Point mutations in a nanobody against a YdeI/OmpD-associated family protein

The target is a bacterial YdeI/OmpD-associated family protein.

Target sequence: MASTNRRDKNGRLKRKPVEMTPDIKQALESAGLRADFDHRPPHQRNEYVAWVTRADHPDIRAKRLNQMLDELGKGGLYMRADDPASRK

Starting nanobody, numbered sequentially along the chain: QLQLVESGGGLVQAGGSMRLSCAASGFTDIKMMGWHRQAPGKQRELVAKIFLGRISYDDSVKGRFTISRDNTKNTVYLQMNSLKVEDTAVYYCAALEQTPTAIEAYWGQGTQVTVSS

The two are predicted to dock like this:
Amino acid sequence: MASTNRRDKNGRLKRKPVEMTPDIKQALESAGLRADFDHRPPHQRNEYVAWVTRADHPDIRAKRLNQMLDELGKGGLYMRADDPASRK
Amino acid sequence: QLQLVESGGGLVQAGGSMRLSCAASGFTDIKMMGWHRQAPGKQRELVAKIFLGRISYDDSVKGRFTISRDNTKNTVYLQMNSLKVEDTAVYYCAALEQTPTAIEAYWGQGTQVTVSS
């Protein structure tokens, strides 16, 4: 069992799991949106967390987190674009 | 000082009813209020919430539980009817406060609901 292969079947580097910060995790869990988040495709989940955590200022971070929560709550939206697969 | 204070839990026979209350004090802009529960040996799960004016319920309680909110008192209620033994859990009030610089989650200490057969 020589190697731990960090690449998927297509040769792409497996992404590190995007680690939720406590504020994102607590907001998702408190709002009961964790299942909504988990049912999003992996790229959406990773981009939401990265987008929120890349904010340079707390007011921008709060706005981004708020937008993510709103889109998960409403369904059918991803980064202000239509997302038919998550429509409620 | 920001607080969530639950009340109304206790022991009830199956088929009975119970009403929980959660009073929120010190909050400025509440984005969500709701109820979660944690049964013995299980993870905490959402029961009901009011989020952006939308009410939603876990499937296991639909038609039996009703969430409502008195915005003048920042108080949320959970009316639980037709209670079943599987509804036995600690019930937690939760709120999300939105400020210009943060979205913060708050939890009550929990109130025990025990449904006996």
């Amino acid at each position: 069992m020589a190697s731990t292969n960090r690449r998927d079947k297509n040769g792409r580097l497996k992404r590190k799991p995007v680690e939720m910060t406590p504020d994102i995790k607590q907001a998702l869990e408190s709002a009961g949106l964790r299942a909504d988040f988990d049912h999003r495709p992996p790229h959406q989940r990773n981009e939401y967390v990265a987008w929120v955590t890349r904010a340079d200022h707390p007011d921008i971070r709060a706005k981004r987190l708020n937008q993510m929560l709103d889109e998960l709550g409403k369904g059918g939206l991803y980064m202000r674009a239509d997302d038919p697969a998550s429509r409620k | 000082q920001l607080q969530l204070v639950e009340s109304g839990g206790g022991l009830v026979q199956a088929g009975g009813s119970m009403r929980l209350s959660c009073a929120a004090s010190g909050f400025t802009d509440i984005k969500m209020m709701g109820w979660h529960r944690q049964a013995p040996g299980k993870q905490r799960e959402l029961v009901a919430k009011i989020f952006l004016g939308r009410i939603s319920y876990d499937d296991s309680v639909k038609g039996r539980f009703t969430i409502s909110r008195d915005n003048t008192k920042n108080t949320v209620y959970l009316q639980m009817n037709s209670l079943k033994v599987e509804d036995t859990a600690v019930y937690y009030c939760a709120a999300l406060e939105q400020t210009p610089t943060a979205i913060e989650a708050y939890w009550g200490q929990g109130t025990q609901v025990t449904v006996s057969s």

None of these nanobodies has been made or assayed, so every structure and binding effect described here is a prediction.

The first mutant, Leu96Ile in CDR3, has greatly reduced predicted binding. In the parent sequence, Leu96 lies against Ala27, Ser30 and Ala31 on a target helix, whereas the mutant cannot be placed on the target reliably. Isoleucine is just as large and hydrophobic but branches closer to the backbone, which suggests that shape matters at this position.

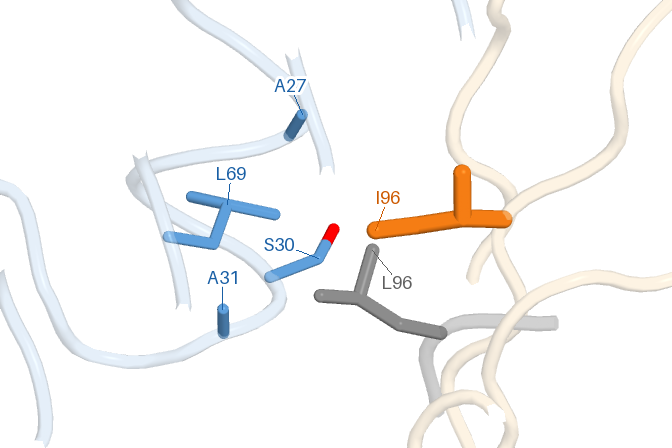
Leu96Ile, with the old side chain in gray, the new one in orange, and target residues Ala27, Ser30, Ala31 and Leu69 in blue. These views use one predicted model apiece and draw its polar contacts as dashes; the description keeps to bonds found in a majority of the models.

With Leu52Pro in CDR2, the modelled interface deteriorates sharply. The leucine rests against the target's Asp70, and with proline there is no dependable model of the complex. Proline restricts the backbone and removes an amide hydrogen, so it may distort the loop.

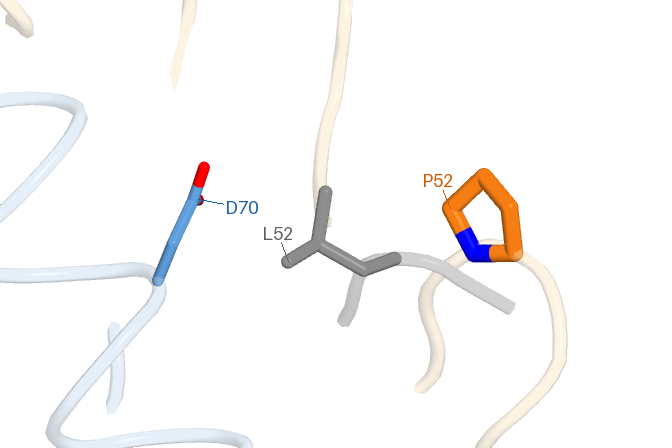
Leu52Pro superimposed on the parent's pose, beside target Asp70.

Leu52Ser, at the same position, greatly improves predicted binding. Serine only grazes the target's Asp70, and a small polar group is probably a better neighbour for that carboxylate than leucine. Elsewhere, nanobody Phe51 gains contact with target Ala31 as nanobody Leu96 loses it, and nanobody Gln98 forms a hydrogen bond to target Asn66. This mutant becomes the parent sequence.

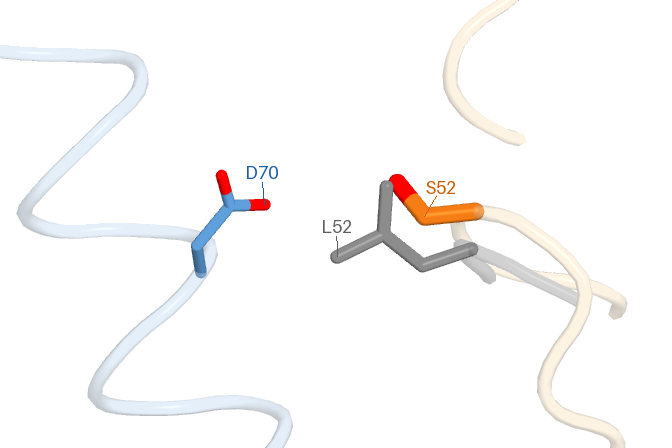
Leu52Ser next to target Asp70.

Predicted binding falls steeply with Lys49Tyr in CDR2. The lysine donates a hydrogen bond to the backbone of target Ala31, at the end of a helix, where exposed carbonyls generally suit a positive group. The mutant has no convincing bound arrangement, perhaps because a rigid, neutral ring cannot reach the carbonyl in the same way.

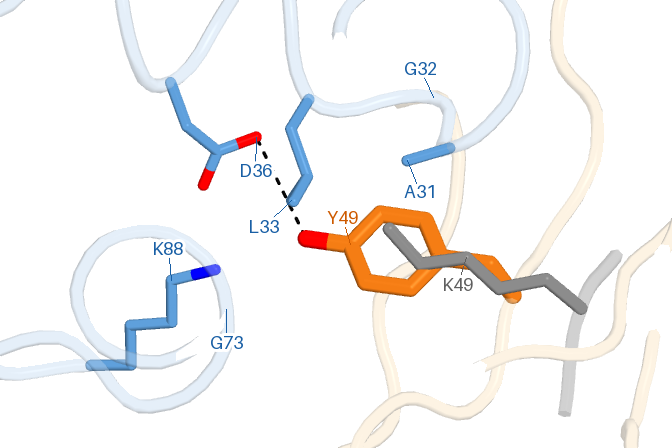
Lys49Tyr with target Ala31, Gly32, Leu33, Asp36, Gly73 and Lys88.

Leu96Asn puts a polar side chain into CDR3, and the modelled interface deteriorates badly. The leucine's packing against target Ala27 and Ser30 gives way to hydrogen bonds with Ser30 and the Ala27 backbone, and nanobody Met32, Lys49 and Ala94 pick up contacts nearby. However, nanobody Lys31 loses its hydrogen bond to Asn66, its contact with Leu69 and its salt bridge to Asp70 on the target. The new interactions apparently do not repay those losses.

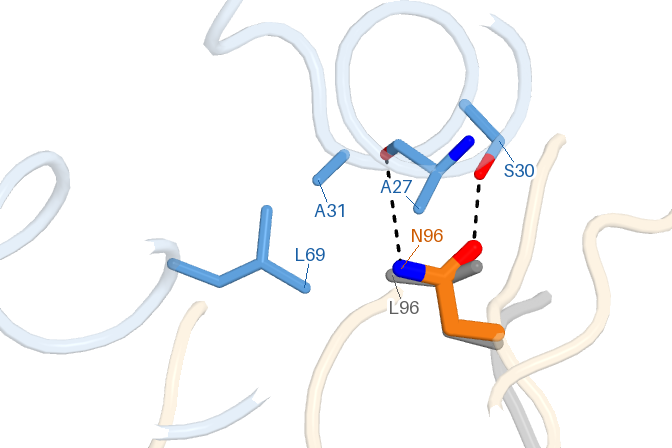
Leu96Asn among target Ala27, Ser30, Ala31 and Leu69.

Reversing a CDR2 charge with Lys49Asp strongly reduces predicted binding. Aspartate cannot donate the lysine's hydrogen bond to the target's Ala31 backbone, and no trustworthy complex emerges. Taken with the tyrosine result, this points to a need for a long, positively charged donor.

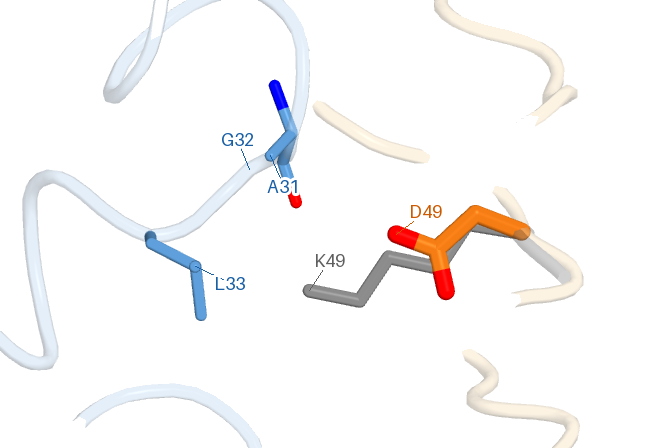
Lys49Asp overlaid on the parent's pose, with target Ala31, Gly32 and Leu33.

Glu104Pro in CDR3 improves predicted binding. Neither residue makes a persistent contact with the target, and the hydrogen bond from nanobody Gln98 to target Asn66 disappears, so the contacts do not explain the gain. Proline might stiffen the loop between Ile103 and Ala105, both of which touch the target. The mutation joins Leu52Ser in the parent sequence.

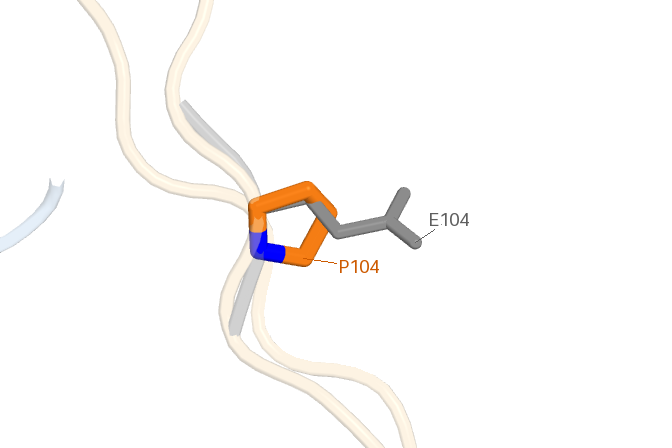
Glu104Pro, with no target residue near enough to show.

The modelled interface deteriorates severely with Ala95Leu, at the base of CDR3. Ala95 hydrogen bonds to target Ser30 through its backbone, while the mutant's position on the target is uncertain. Leucine has the same backbone groups, so the likely trouble is that its larger side chain displaces them.

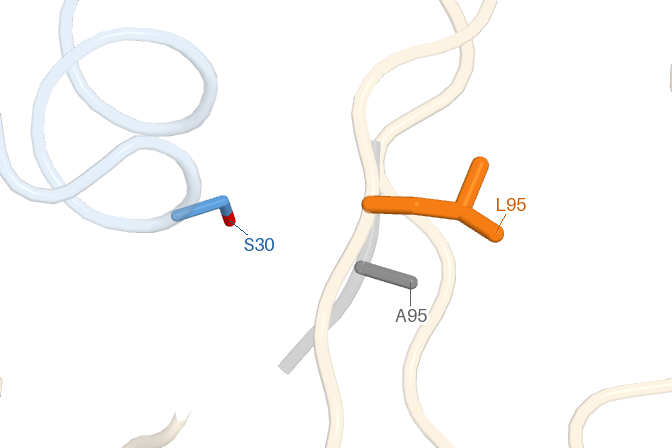
Ala95Leu beside target Ser30.

For Leu96Arg, one residue along, predicted binding is greatly reduced. The parent's leucine sits against target Ala27 and Ser30, where a long, charged side chain is probably hard to accommodate, and the mutant finds no well-defined binding mode. Isoleucine, asparagine and arginine together suggest that both the shape and the nonpolar character of leucine count.

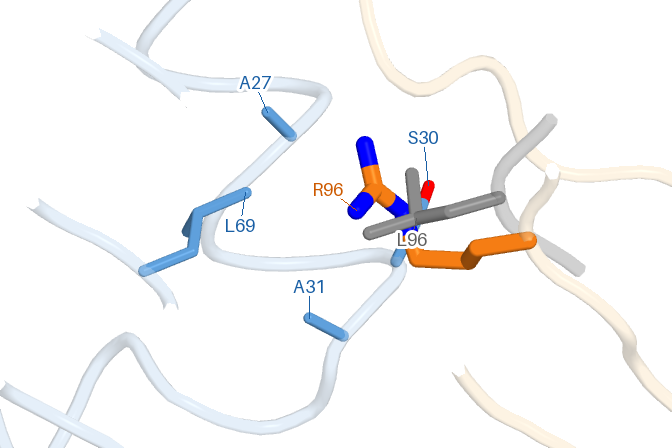
Leu96Arg with target Ala27, Ser30, Ala31 and Leu69.

Ala105Tyr, late in CDR3, makes the modelled interface deteriorate markedly. The alanine's methyl group touches target Gln26, but the tyrosine mutant gives no reliable contacts to compare. The loop may run too close to the target helix to admit a ring.

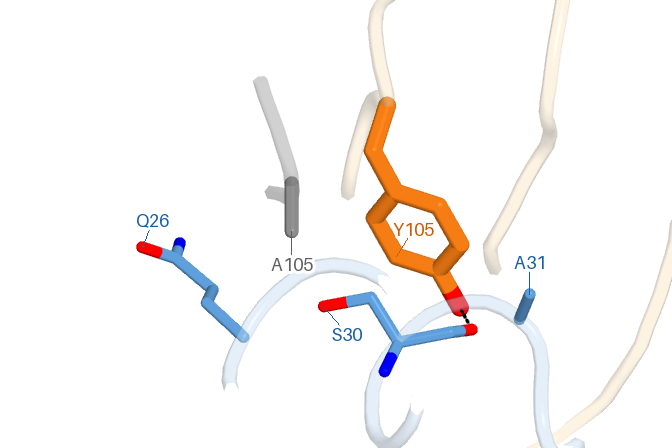
Ala105Tyr near target Gln26, Ser30 and Ala31.

In CDR2, Phe51Arg causes a large reduction in predicted binding. The phenylalanine covers target Ala31, Leu33, Leu69, Asp70 and Gly73, a mostly nonpolar patch spanning neighbouring helices. With arginine the complex is poorly defined, plausibly because burying a charge there costs more than the nearby Asp70 can return.

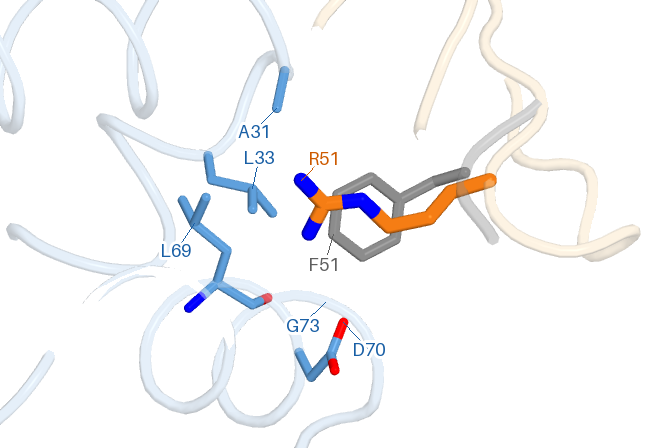
Phe51Arg placed on the parent's pose, with target Ala31, Leu33, Leu69, Asp70 and Gly73.

With Phe51Leu at the same site, the modelled interface improves. Leucine makes less contact than the ring, only brushing target Leu33, Leu69 and Gly73. Meanwhile, nanobody Ser52 gains a hydrogen bond to target Asp70, and nanobody Lys31 gains packing against target Asn66. A smaller side chain that is still hydrophobic may let these neighbours settle closer. Phe51Leu is carried forward in the parent sequence.

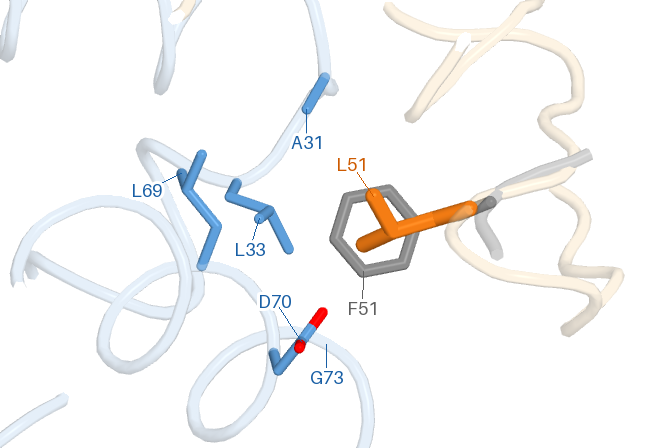
Phe51Leu facing target Ala31, Leu33, Leu69, Asp70 and Gly73.

Ala105Leu in CDR3 sharply reduces predicted binding. Alanine fits against target Gln26, whereas leucine, like tyrosine, leaves the nanobody without a credible placement. That an aliphatic and an aromatic replacement both fare so poorly suggests a limit on size.

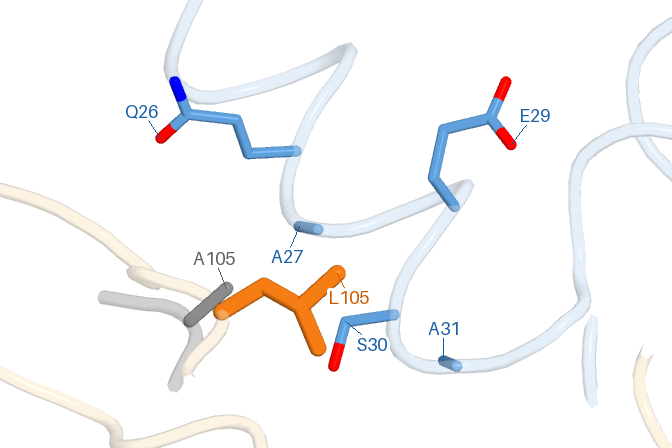
Ala105Leu superimposed on the parent's pose, with target Gln26, Ala27, Glu29, Ser30 and Ala31.

Predicted binding is essentially unchanged by Pro100Ser, in the middle of CDR3. Proline and serine both skim target Pro58, Asp59 and Ala62, so this looks like a peripheral position where the proline ring contributes little. The parent sequence keeps Pro100.

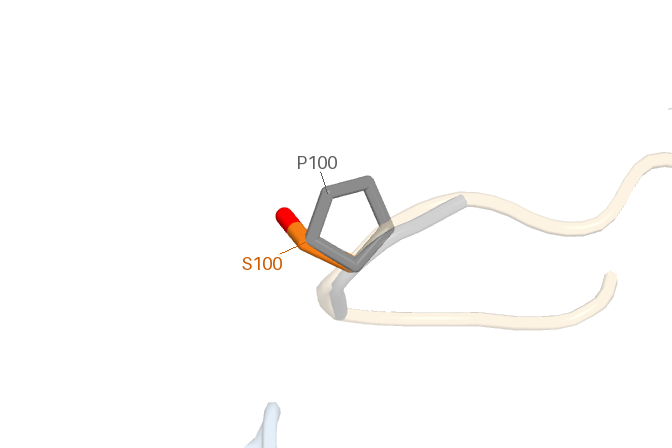
Pro100Ser, with no target residue close enough to be drawn.

Lys31Asp reverses a charge in CDR1, and the modelled interface deteriorates greatly. The lysine hydrogen bonds to target Asn66, lies along Asn66 and Leu69, and forms a salt bridge with Asp70. The mutant sits differently on the target, with its aspartate paired to target Arg64. Repulsion from Asp70 and loss of the lysine's contacts probably disfavor the original arrangement, and the new salt bridge does not appear to compensate.

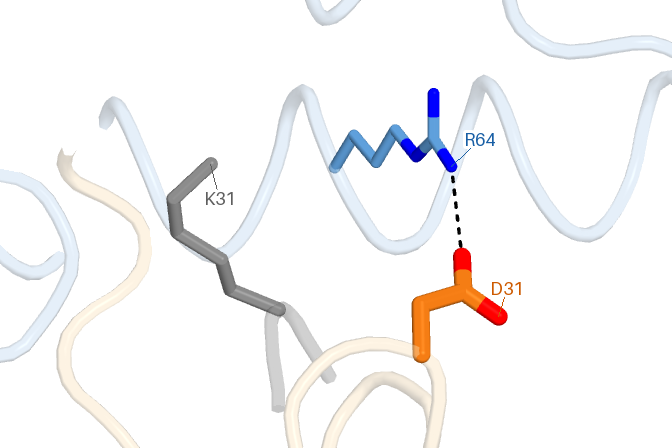
Lys31Asp and target Arg64, with the parent nanobody overlaid on the new pose.

Ala95His, at the start of CDR3, leaves predicted binding much reduced. The parent has a backbone hydrogen bond from this residue to target Ser30, but the mutant's contacts cannot be assigned with confidence. Histidine and leucine differ chemically and are both much larger than alanine, so crowding is the simplest reading.

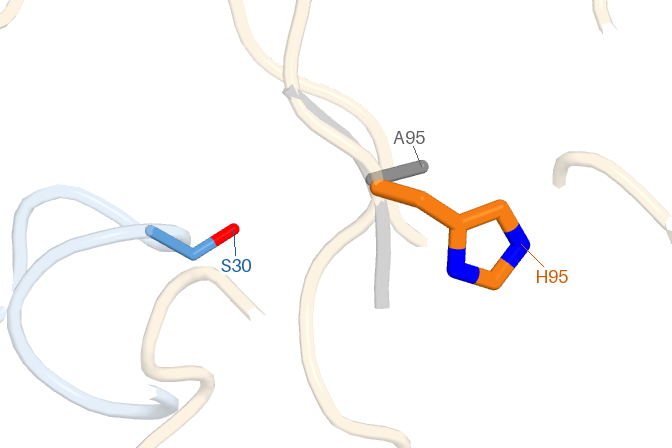
Ala95His laid over the parent's pose, beside target Ser30.

With Arg54Trp in CDR2, predicted binding is heavily reduced. The arginine lies against target Lys74 despite their like charges. Tryptophan keeps that contact and removes the repulsion, and nanobody Lys49 gains packing against target Ala31, so the contacts do not account for the loss. Relieving an apparent charge conflict is no guarantee of a better design.

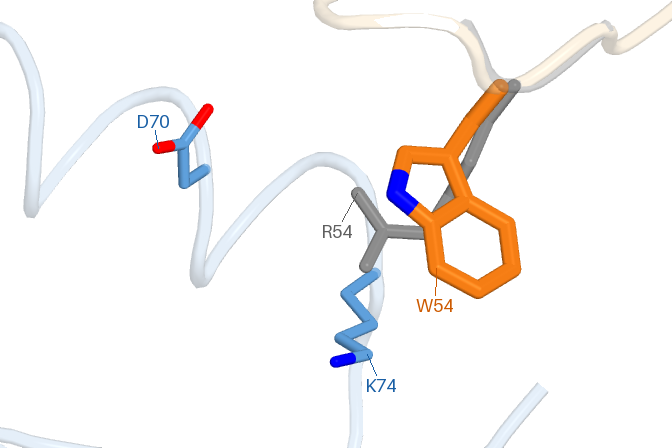
Arg54Trp near target Asp70 and Lys74.

The CDR3 mutation Ile103Trp brings a major deterioration of the modelled interface. Isoleucine nestles against Leu65, Asn66 and Leu69 on one face of a target helix, and the mutant has no clear bound orientation. Although tryptophan is also hydrophobic, its broad ring is probably too large for the space.

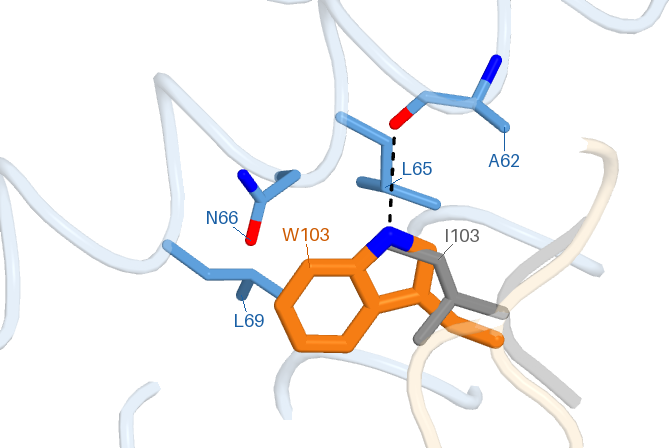
Ile103Trp with target Ala62, Leu65, Asn66 and Leu69.

Gln98Leu, also in CDR3, leaves predicted binding about the same. The glutamine makes only glancing contact with target Asn66, and leucine packs against it more fully. Extra nonpolar contact with a polar side chain seems to be worth little here, and the mutation is not kept.

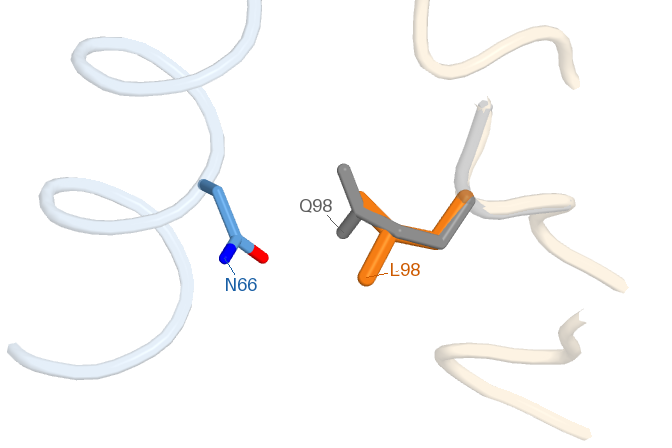
Gln98Leu beside target Asn66.

The highest-ranked variant combines Phe51Leu, Leu52Ser and Glu104Pro. Its interface is modelled with confidence, and its predicted binding is greatly improved over that of the starting nanobody.

Final sequence: QLQLVESGGGLVQAGGSMRLSCAASGFTDIKMMGWHRQAPGKQRELVAKILSGRISYDDSVKGRFTISRDNTKNTVYLQMNSLKVEDTAVYYCAALEQTPTAIPAYWGQGTQVTVSS

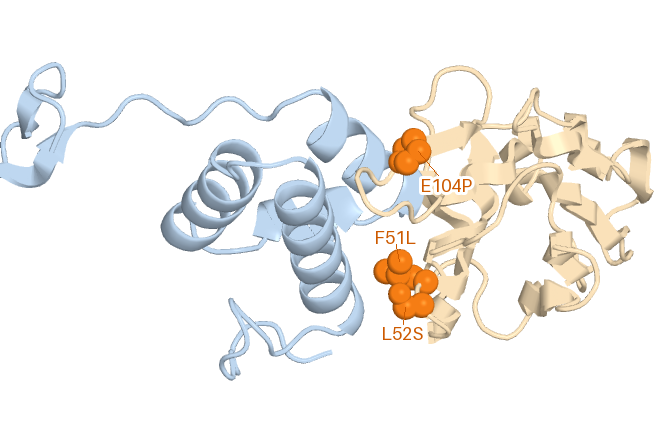
The final complex, with the target in pale blue, the nanobody in pale orange, and the Phe51Leu, Leu52Ser and Glu104Pro side chains as orange spheres.

The predictions favor a binder that fits closely against two stretches of this target. Along the first, from Gln26 to Leu33, they prefer nanobody Leu96 against target Ala27 and Ser30, and nanobody Lys49 as a donor to the target's Ala31 backbone. Small residues suit nanobody positions 95 and 105, which meet target Ser30 and Gln26 respectively. The nanobody's Met32 and its framework residues His36, Leu46 and Trp107 also contact this stretch, although no mutant tests them.

Along the second stretch, from Pro58 to Lys74, the models favor a positive Lys31 on the nanobody, reaching target Asn66 and Asp70, and a moderately sized hydrophobic Ile103 against target Leu65, Asn66 and Leu69. In CDR2 they prefer leucine to phenylalanine at position 51, a small polar serine at 52 beside target Asp70, and arginine to tryptophan at 54. Proline is favored at nanobody position 104 without steady target contact, while positions 98 and 100 tolerate the one replacement tried at each.

The nanobody changes to avoid, on these predictions, are extra bulk at 95, 103 or 105, loss of the lysine at 31 or 49, arginine at 51, proline at 52, and even a conservative change of shape at 96. Additional contacts alone do not reliably improve predicted binding, and the best variants are those whose side chains appear to fit without disturbing the hold on either stretch.